Side-chain chemistry of a nanobody against a PUA domain

A leucine in a surface loop, flanked by an asparagine and a phenylalanine, was the landmark of this binding site. It belonged to the PUA domain of the probable tRNA pseudouridine synthase B from Thermoplasma volcanium, the target for a nanobody of 122 residues. All structures and binding effects described here were predicted by computation, and none was measured.

Target sequence: YPKIVAKKSAVENIAHGSDLYVGGVKLIDGNFQKGDRVCVLSEDNELLGTGIARCDSSNLFMKVVDFDHIFVEAKHG

Starting nanobody: QVQLVETGGGLVQPGGSLRLSCTASGFTEKTRLMYWVRQAPGKGLEWLSGINVADGTTSYARSVKGRFTISRDNAKNTLYLQMNSLQPDDTAVYFCVKLLYNPSTNIYQLYWGQGTQVTVSS

Predicted structure:
């Protein structure tokens, strides 16, 4: 799958069930189109989740990934 | 040496207008998109508006649609955000963001400016 590296600032939001928005993207490795399956990694290359792209990699706006699987747990506070 | 420099921020009264500018320099790679994003005090980042450089297509968050207008002057390599009908909750640091693509590596990368403060207060 194409890889999207999320910023550290987005990891906690993802753990709480938020989808990935353009503001949380650090970089993209590979090409995707809307509807493609993608994986989202931390800056440390840990898998955060997988989901469906909501835009093309060449035309990012608003929501980038609708997660269908999230592998990081929210901190209990 | 790549740079994004935002200007045009400041203090404005409610109902007022500002135009932000973002000048890009030193970029040699193909620009795909440019965005405006803001961060209000104590809040996360909020995407506002983007423009696709190839075809000029624009998009807006619902919170600013109809009040803000994104545009670009390709000759000056400058991105603009015209902000009308400003309200106190528009107070934030506003960032210019640029999406680049390297076809040799298939990597897209985001570059951020340092931000410009907009304060809407009576």
């Amino acid at each position: 799958y194409p890889k999207i590296v999320a910023k550290k600032s987005a990891v906690e939001n993802i753990a709480h069930g938020s989808d990935l928005y353009v503001g949380g993207v650090k970089l993209i490795d590979g090409n995707f189109q809307k509807g493609d399956r993608v994986c989202v990694l931390s800056e440390d290359n840990e898998l955060l989740g997988t989901g469906i792209a909501r835009c093309d990699s060449s035309n990012l706006f608003m929501k980038v990934v609708d997660f269908d699987h999230i592998f990081v747990e929210a901190k209990h506070g | 040496q790549v740079q994004l420099v935002e200007t045009g921020g400041g203090l404005v009264q409610p109902g007022g207008s500002l135009r932000l500018s973002c000048t890009a320099s030193g970029f040699t790679e193909k620009t795909r998109l440019m965005y405006w994003v803001r961060q209000a005090p104590g809040k996360g980042l909020e995407w506002l508006s983007g423009i696709n450089v190839a075809d000029g297509t624009t998009s807006y968050a619902r919170s600013v649609k109809g009040r803000f207008t994104i545009s670009r002057d390709n000759a000056k390599n400058t991105l603009y955000l015209q902000m009308n009908s400003l309200q106190p909750d528009d107070t934030a640091v506003y960032f210019c963001v640029k999406l680049l693509y390297n076809p040799s590596t298939n990597i897209y990368q985001l570059y951020w400016g340092q931000g410009t403060q907009v304060t809407v207060s009576s």

Residues were numbered sequentially along each chain, without an antibody numbering scheme. In the starting model, the binder's CDR3 lay along the target strand that included I28, its CDR1 faced target V22, N59 and L60, and two framework tryptophans, W47 and W112, added further contacts. Each step was made from and compared with the parent sequence, meaning the best design up to that point.

1. With L99H in place in CDR3, predicted binding fell. Binder L99 had rested against target L60, whereas the histidine variant could not be placed reliably on the target. A polar ring was probably a poorer partner for that hydrocarbon side chain, and the parent sequence was kept.

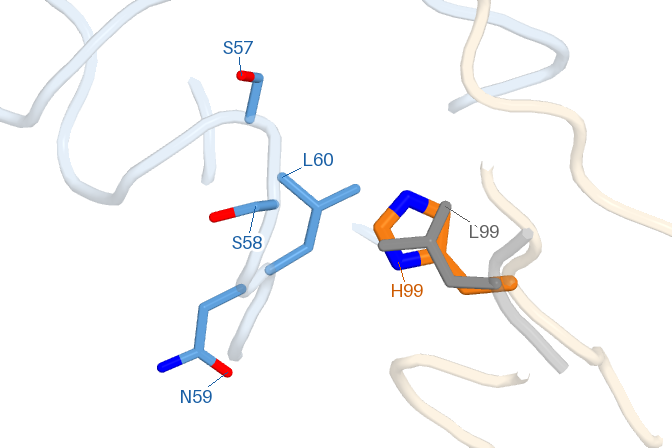
L99H near target S57, S58, N59 and L60, with the old side chain in gray, the new one in orange and target residues in blue. These views use one predicted model apiece and draw its polar contacts as dashes; the text goes by what most predictions agree on, which may be fewer bonds.

2. In the Q109R variant, the modelled bond with the target was stronger than in the parent sequence. The CDR3 glutamine had only grazed target K26 and L27, while arginine settled against L27. Arginine has a long hydrocarbon stem beneath its charged tip, which may have covered the leucine better. Q109R was carried forward.

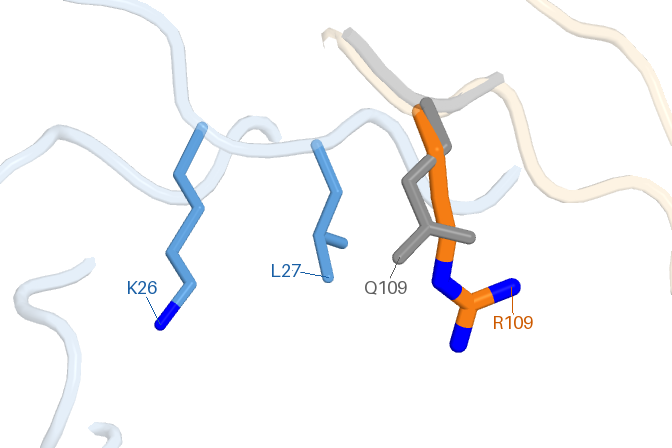
Q109R beside target K26 and L27.

3. What L33Y+Y35W did, basically, was reduce predicted binding sharply. In CDR1, L33 had lain against target N59 and L60, and Y35 had contacted target V22 and L60 while hydrogen bonding to the L60 backbone. The variant gave no dependable bound structure. Two larger side chains may have crowded the target loop, but neither could be blamed alone, and both were dropped.

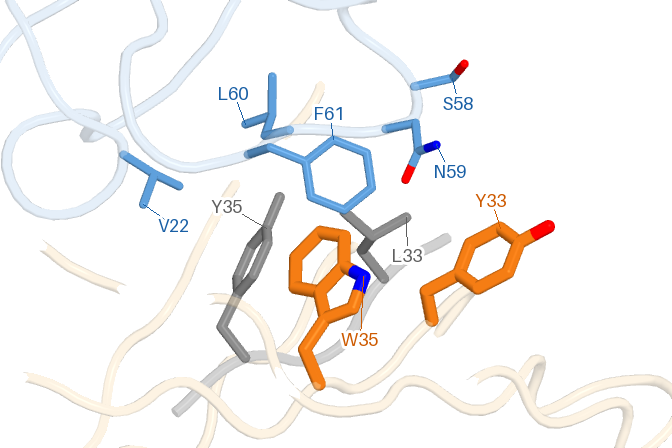
L33Y+Y35W with target V22 and the loop from S58 to F61.

4. With N106L+Y108H in CDR3, computed binding declined. Both positions kept their backbone hydrogen bonds, to target G30 and I28 respectively. However, binder N106 and Y108 had each also hydrogen bonded to target N31, and Y108 to target S57, and those bonds disappeared along with some packing. A new bond from the histidine to the target G30 backbone apparently did not compensate. The pair was set aside, with the share of each substitution unknown.

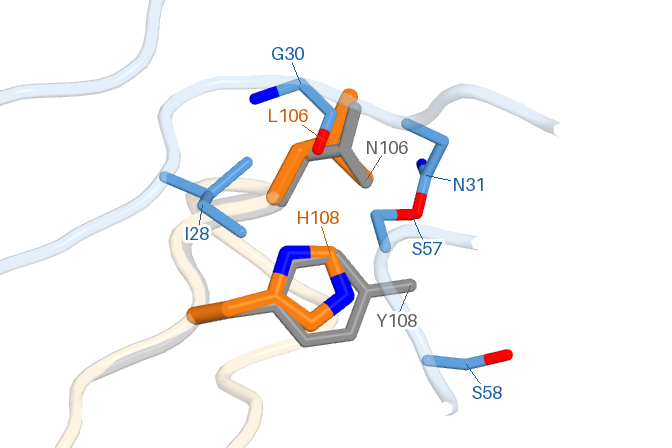
N106L+Y108H among target I28, G30, N31, S57 and S58.

5. The R32P+L99V variant was predicted to bind far more weakly than the parent sequence. R32 in CDR1 had only brushed target S58, and L99 in CDR3 had met target L60. No trustworthy arrangement of the complex emerged afterwards, and this step alone could not separate the two effects. Neither substitution was kept.

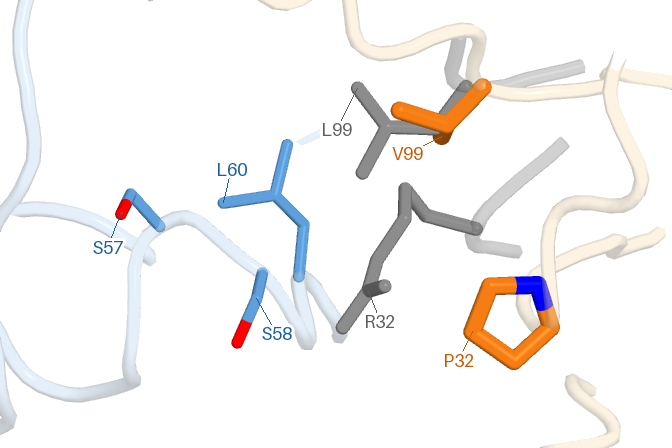
R32P+L99V near target S57, S58 and L60.

6. What L99V did on its own was cut predicted binding severely. The contact of binder L99 with target L60 again gave way to an uncertain placement, so the valine was sufficient for a large loss even without the proline. Valine is hydrophobic but shorter than leucine and branched nearer the backbone, suggesting that reach and shape mattered here. L99 stayed.

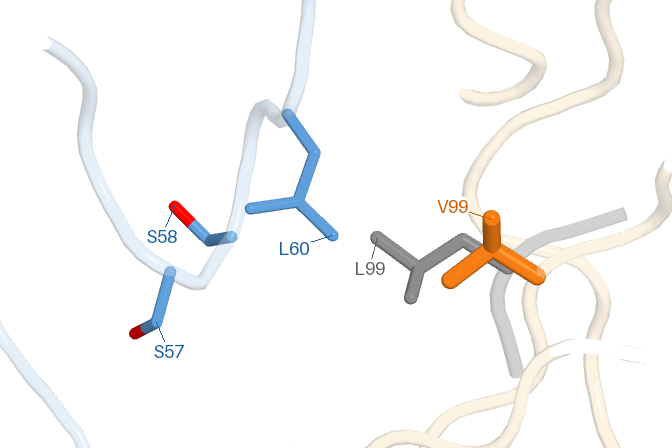
L99V facing target S57, S58 and L60.

7. With Y101L in place, modelled binding dropped. This CDR3 tyrosine had made only glancing contact with target N31, and leucine made no lasting contact at all. Binder N106 also lost its packing against target G30, so the ring may have helped to support the neighbouring part of CDR3. The tyrosine was retained.

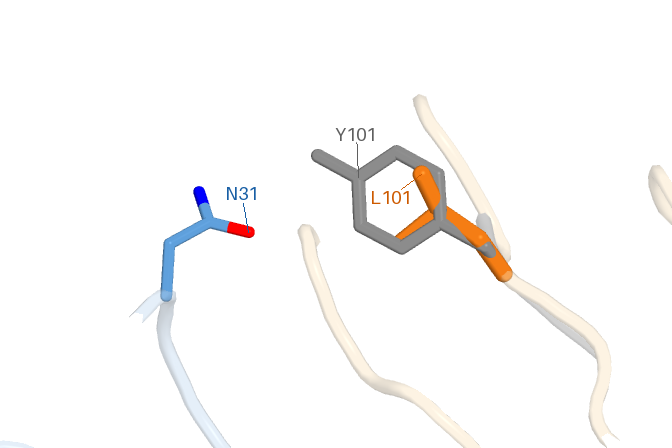
Y101L near target N31.

8. In the Y101H variant, the predicted bond with the target was about as strong as in the parent sequence. Histidine skimmed target N31 just as tyrosine had. Taken with the leucine result, this suggested that a flat ring suited the position and that the tyrosine hydroxyl was dispensable. With no clear gain, the parent sequence stood.

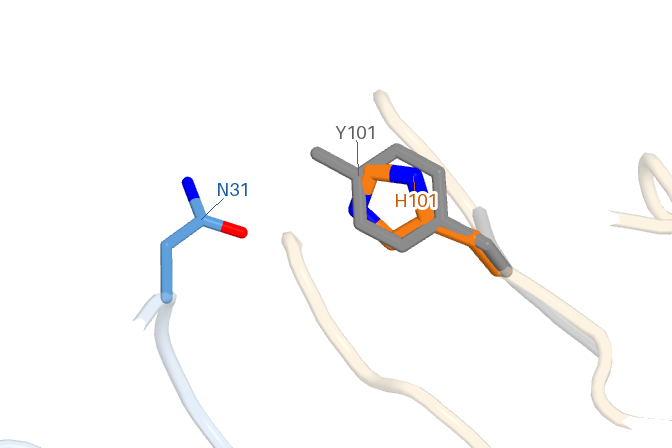
Y101H near target N31.

9. The effect of I107F was a large reduction in expected binding. Binder I107 had leaned on target D29, between two CDR3 residues that paired with the target backbone. The phenylalanine variant had no reliable bound position, possibly because its bulky ring could not fit without disturbing that pairing. I107 was kept.

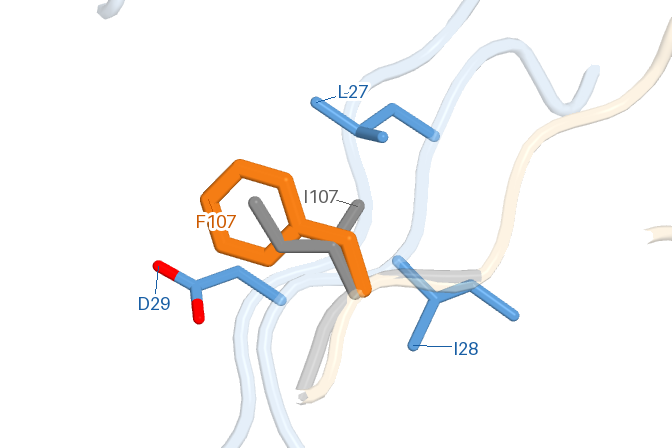
I107F beside target L27, I28 and D29.

10. With Y35A+L110I in place, predicted binding stayed roughly level. Alanine gave up the CDR1 tyrosine's contacts with target V22 and L60, including its hydrogen bond. In CDR3, isoleucine kept the contact with target V25 and reached L60, but lacked the leucine's backbone hydrogen bond with target K26. Gains may have offset losses, or the lost contacts may have been worth little. The pair was not adopted.

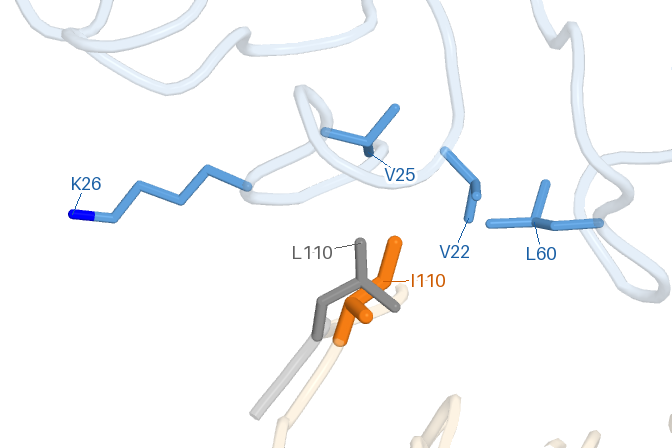
L110I with target V22, V25, K26 and L60.

11. In the Y108K variant, the computed bond with the target was far weaker than in the parent sequence. Binder Y108 had nestled among target I28, N31, S57 and S58, hydrogen bonding to N31 and S57 and pairing with the I28 backbone. With lysine, the complex could not be modelled with confidence. A flexible, charged chain presumably could not replace a broad ring with a hydroxyl at its tip, and Y108 remained.

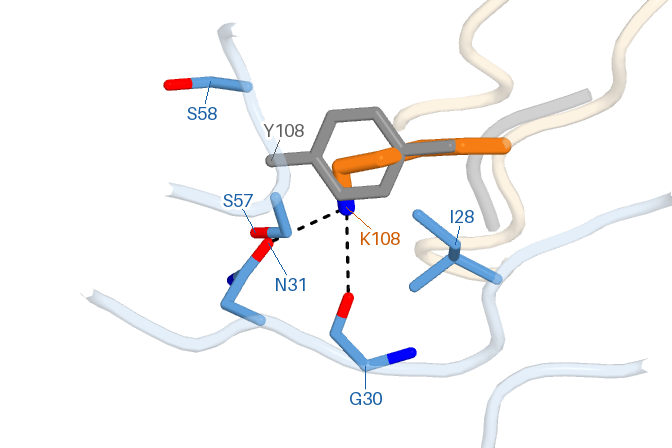
Y108K among target I28, G30, N31, S57 and S58.

12. What Y35L+L100V did was boost predicted binding. Leucine at binder position 35 only lightly touched target V22 and L60 and lost the tyrosine's hydrogen bond, while position 100 in CDR3 had no persistent target contact before or after. The contacts therefore did not explain the gain, and neither substitution could be credited alone. Both entered the parent sequence.

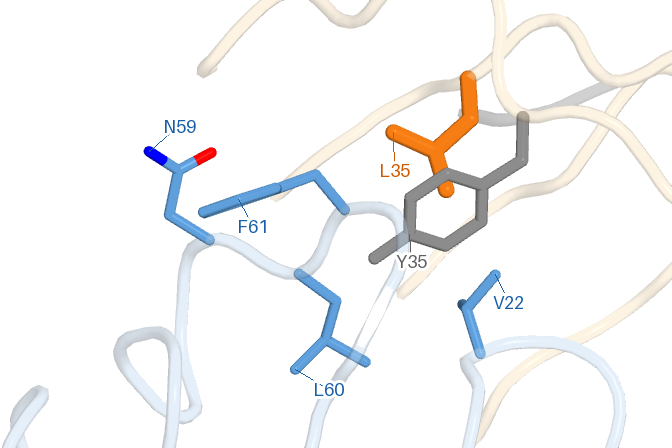
Y35L near target V22, N59, L60 and F61.

13. With L35Y+N106Q in place, modelled binding fell. The restored tyrosine, like the leucine, scarcely reached target V22 and L60. Glutamine at binder position 106 kept the backbone hydrogen bond with target G30 but lost the packing there and the hydrogen bond to target N31. Its extra carbon may have misplaced the amide, although the change at position 35 could also have contributed. Both were discarded.

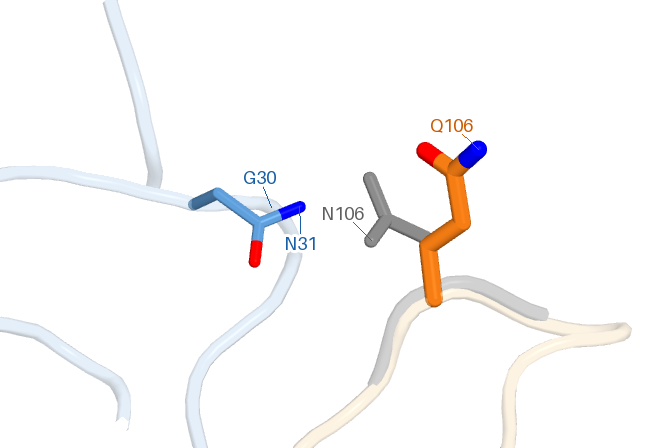
N106Q beside target G30 and N31.

14. The L33G+L99Q variant was expected to hold the target much more weakly than the parent sequence. Glycine removed the contacts of binder L33 with target N59 and L60. Binder L99 had by now been touching target S58 and L60, and glutamine kept the L60 contact while hydrogen bonding to the target S57 backbone. Lost hydrophobic packing at either position plausibly outweighed the new bond, and the parent sequence was unchanged.

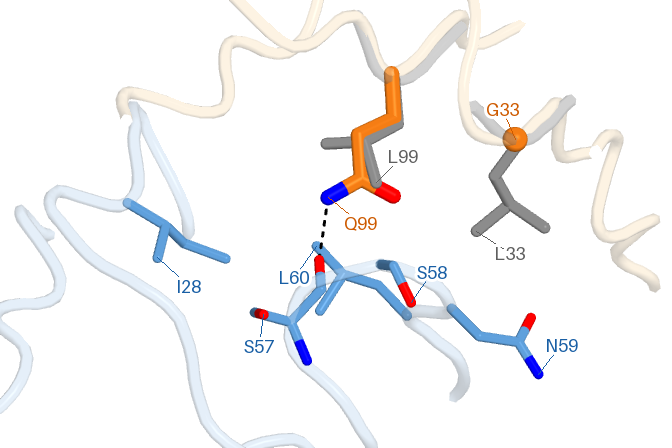
L33G+L99Q with target I28 and the loop from S57 to L60.

15. What L33N did, basically, was strengthen predicted binding. Where leucine had simply rested on target N59 and L60, asparagine lay against N59 and hydrogen bonded both to that residue and to the L60 backbone. Its amide seemed to suit the polar groups of this loop. Contacts also appeared between binder R32 and target S58, binder W47 and target V22, and binder N52 and target N59. L33N was carried forward.

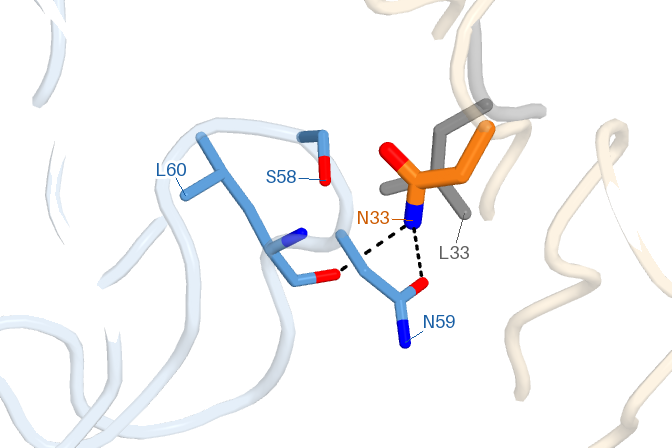
L33N beside target S58, N59 and L60.

16. With R32P alone, computed binding fell steeply. Binder R32 had been lying against target S58, and proline made no stable contact with the target. Proline also restricts the backbone and lacks an amide hydrogen, so it may have distorted CDR1 next to N33. It was not kept.

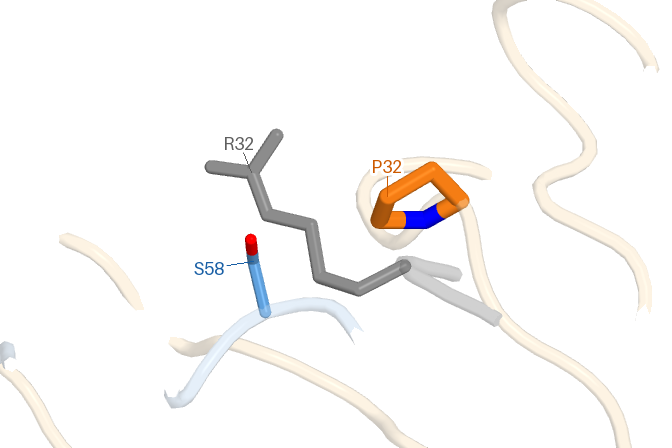
R32P near target S58.

17. In the N33G variant, the predicted bond with the target was far weaker than in the parent sequence. Without a side chain, binder position 33 lost its packing against target N59 and its hydrogen bonds to N59 and the L60 backbone. Those losses, perhaps together with a more flexible CDR1, were the likely cause. N33 stayed.

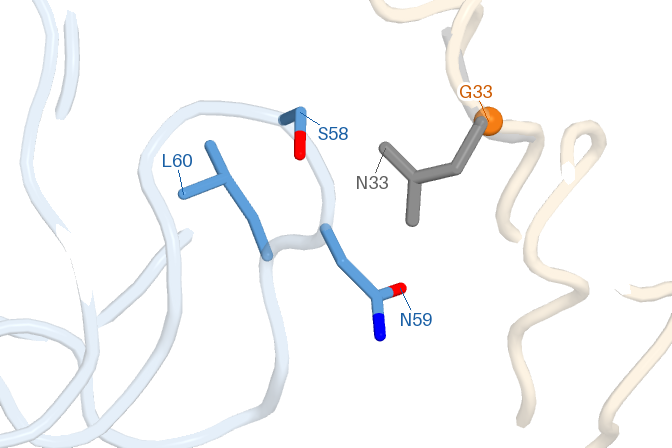
N33G beside target S58, N59 and L60.

18. What R32V did was raise modelled binding. Valine sat against target S58 as arginine had, so that contact needed no positive charge, and S59 in the binder's CDR2 gained a contact with target F61. The compact side chain may have let the nanobody seat more closely. R32V was adopted.

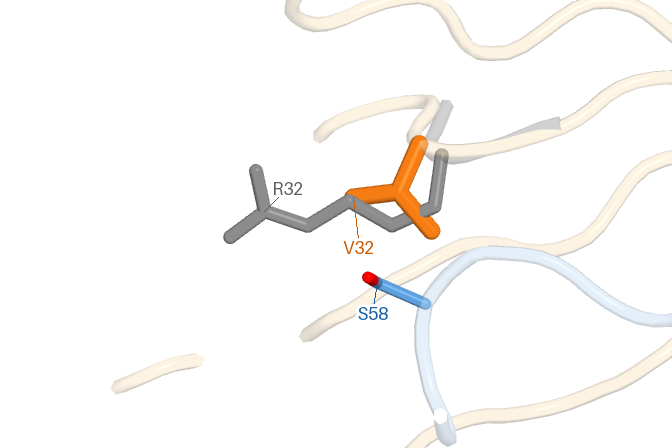
R32V near target S58.

The design from step 18 was the best overall. It carried R32V+L33N+Y35L+L100V+Q109R, had a confidently modelled interface, and was predicted to bind far better than the starting nanobody.

Final nanobody: QVQLVETGGGLVQPGGSLRLSCTASGFTEKTVNMLWVRQAPGKGLEWLSGINVADGTTSYARSVKGRFTISRDNAKNTLYLQMNSLQPDDTAVYFCVKLVYNPSTNIYRLYWGQGTQVTVSS

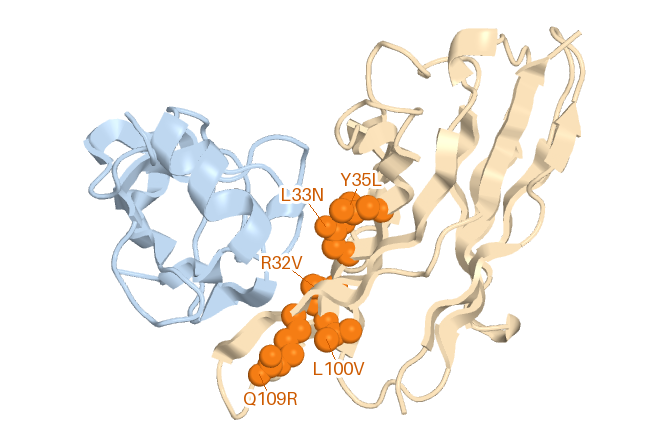
The whole final complex, with the target in pale blue, the binder in pale orange and the side chains that differ from the start as orange spheres.

Along the target strand, the predictions favored a CDR3 that paired its backbone with target I28 and G30 and backed this up with well-fitted side chains. These were tyrosine at binder position 108 for target N31 and S57, asparagine at 106 for target N31, isoleucine at 107 against target L27 and D29, and arginine at 109 against target L27. The case for N106 rested on paired substitutions only. At binder position 101, either tyrosine or histidine served.

Around target L60, the predictions favored leucine at binder position 99 for hydrophobic contact, asparagine at 33 for hydrogen bonds to target N59 and the loop backbone, and valine at 32 against target S58. Binder L35 and V100 were favored as a pair, while binder W47, N52, S59, L110 and W112 completed the interface.

In the binder, the predictions argued against proline at 32, glycine at 33, valine or histidine at 99, leucine at 101, phenylalanine at 107, lysine at 108, and enlarging positions 33 and 35 together with aromatic side chains.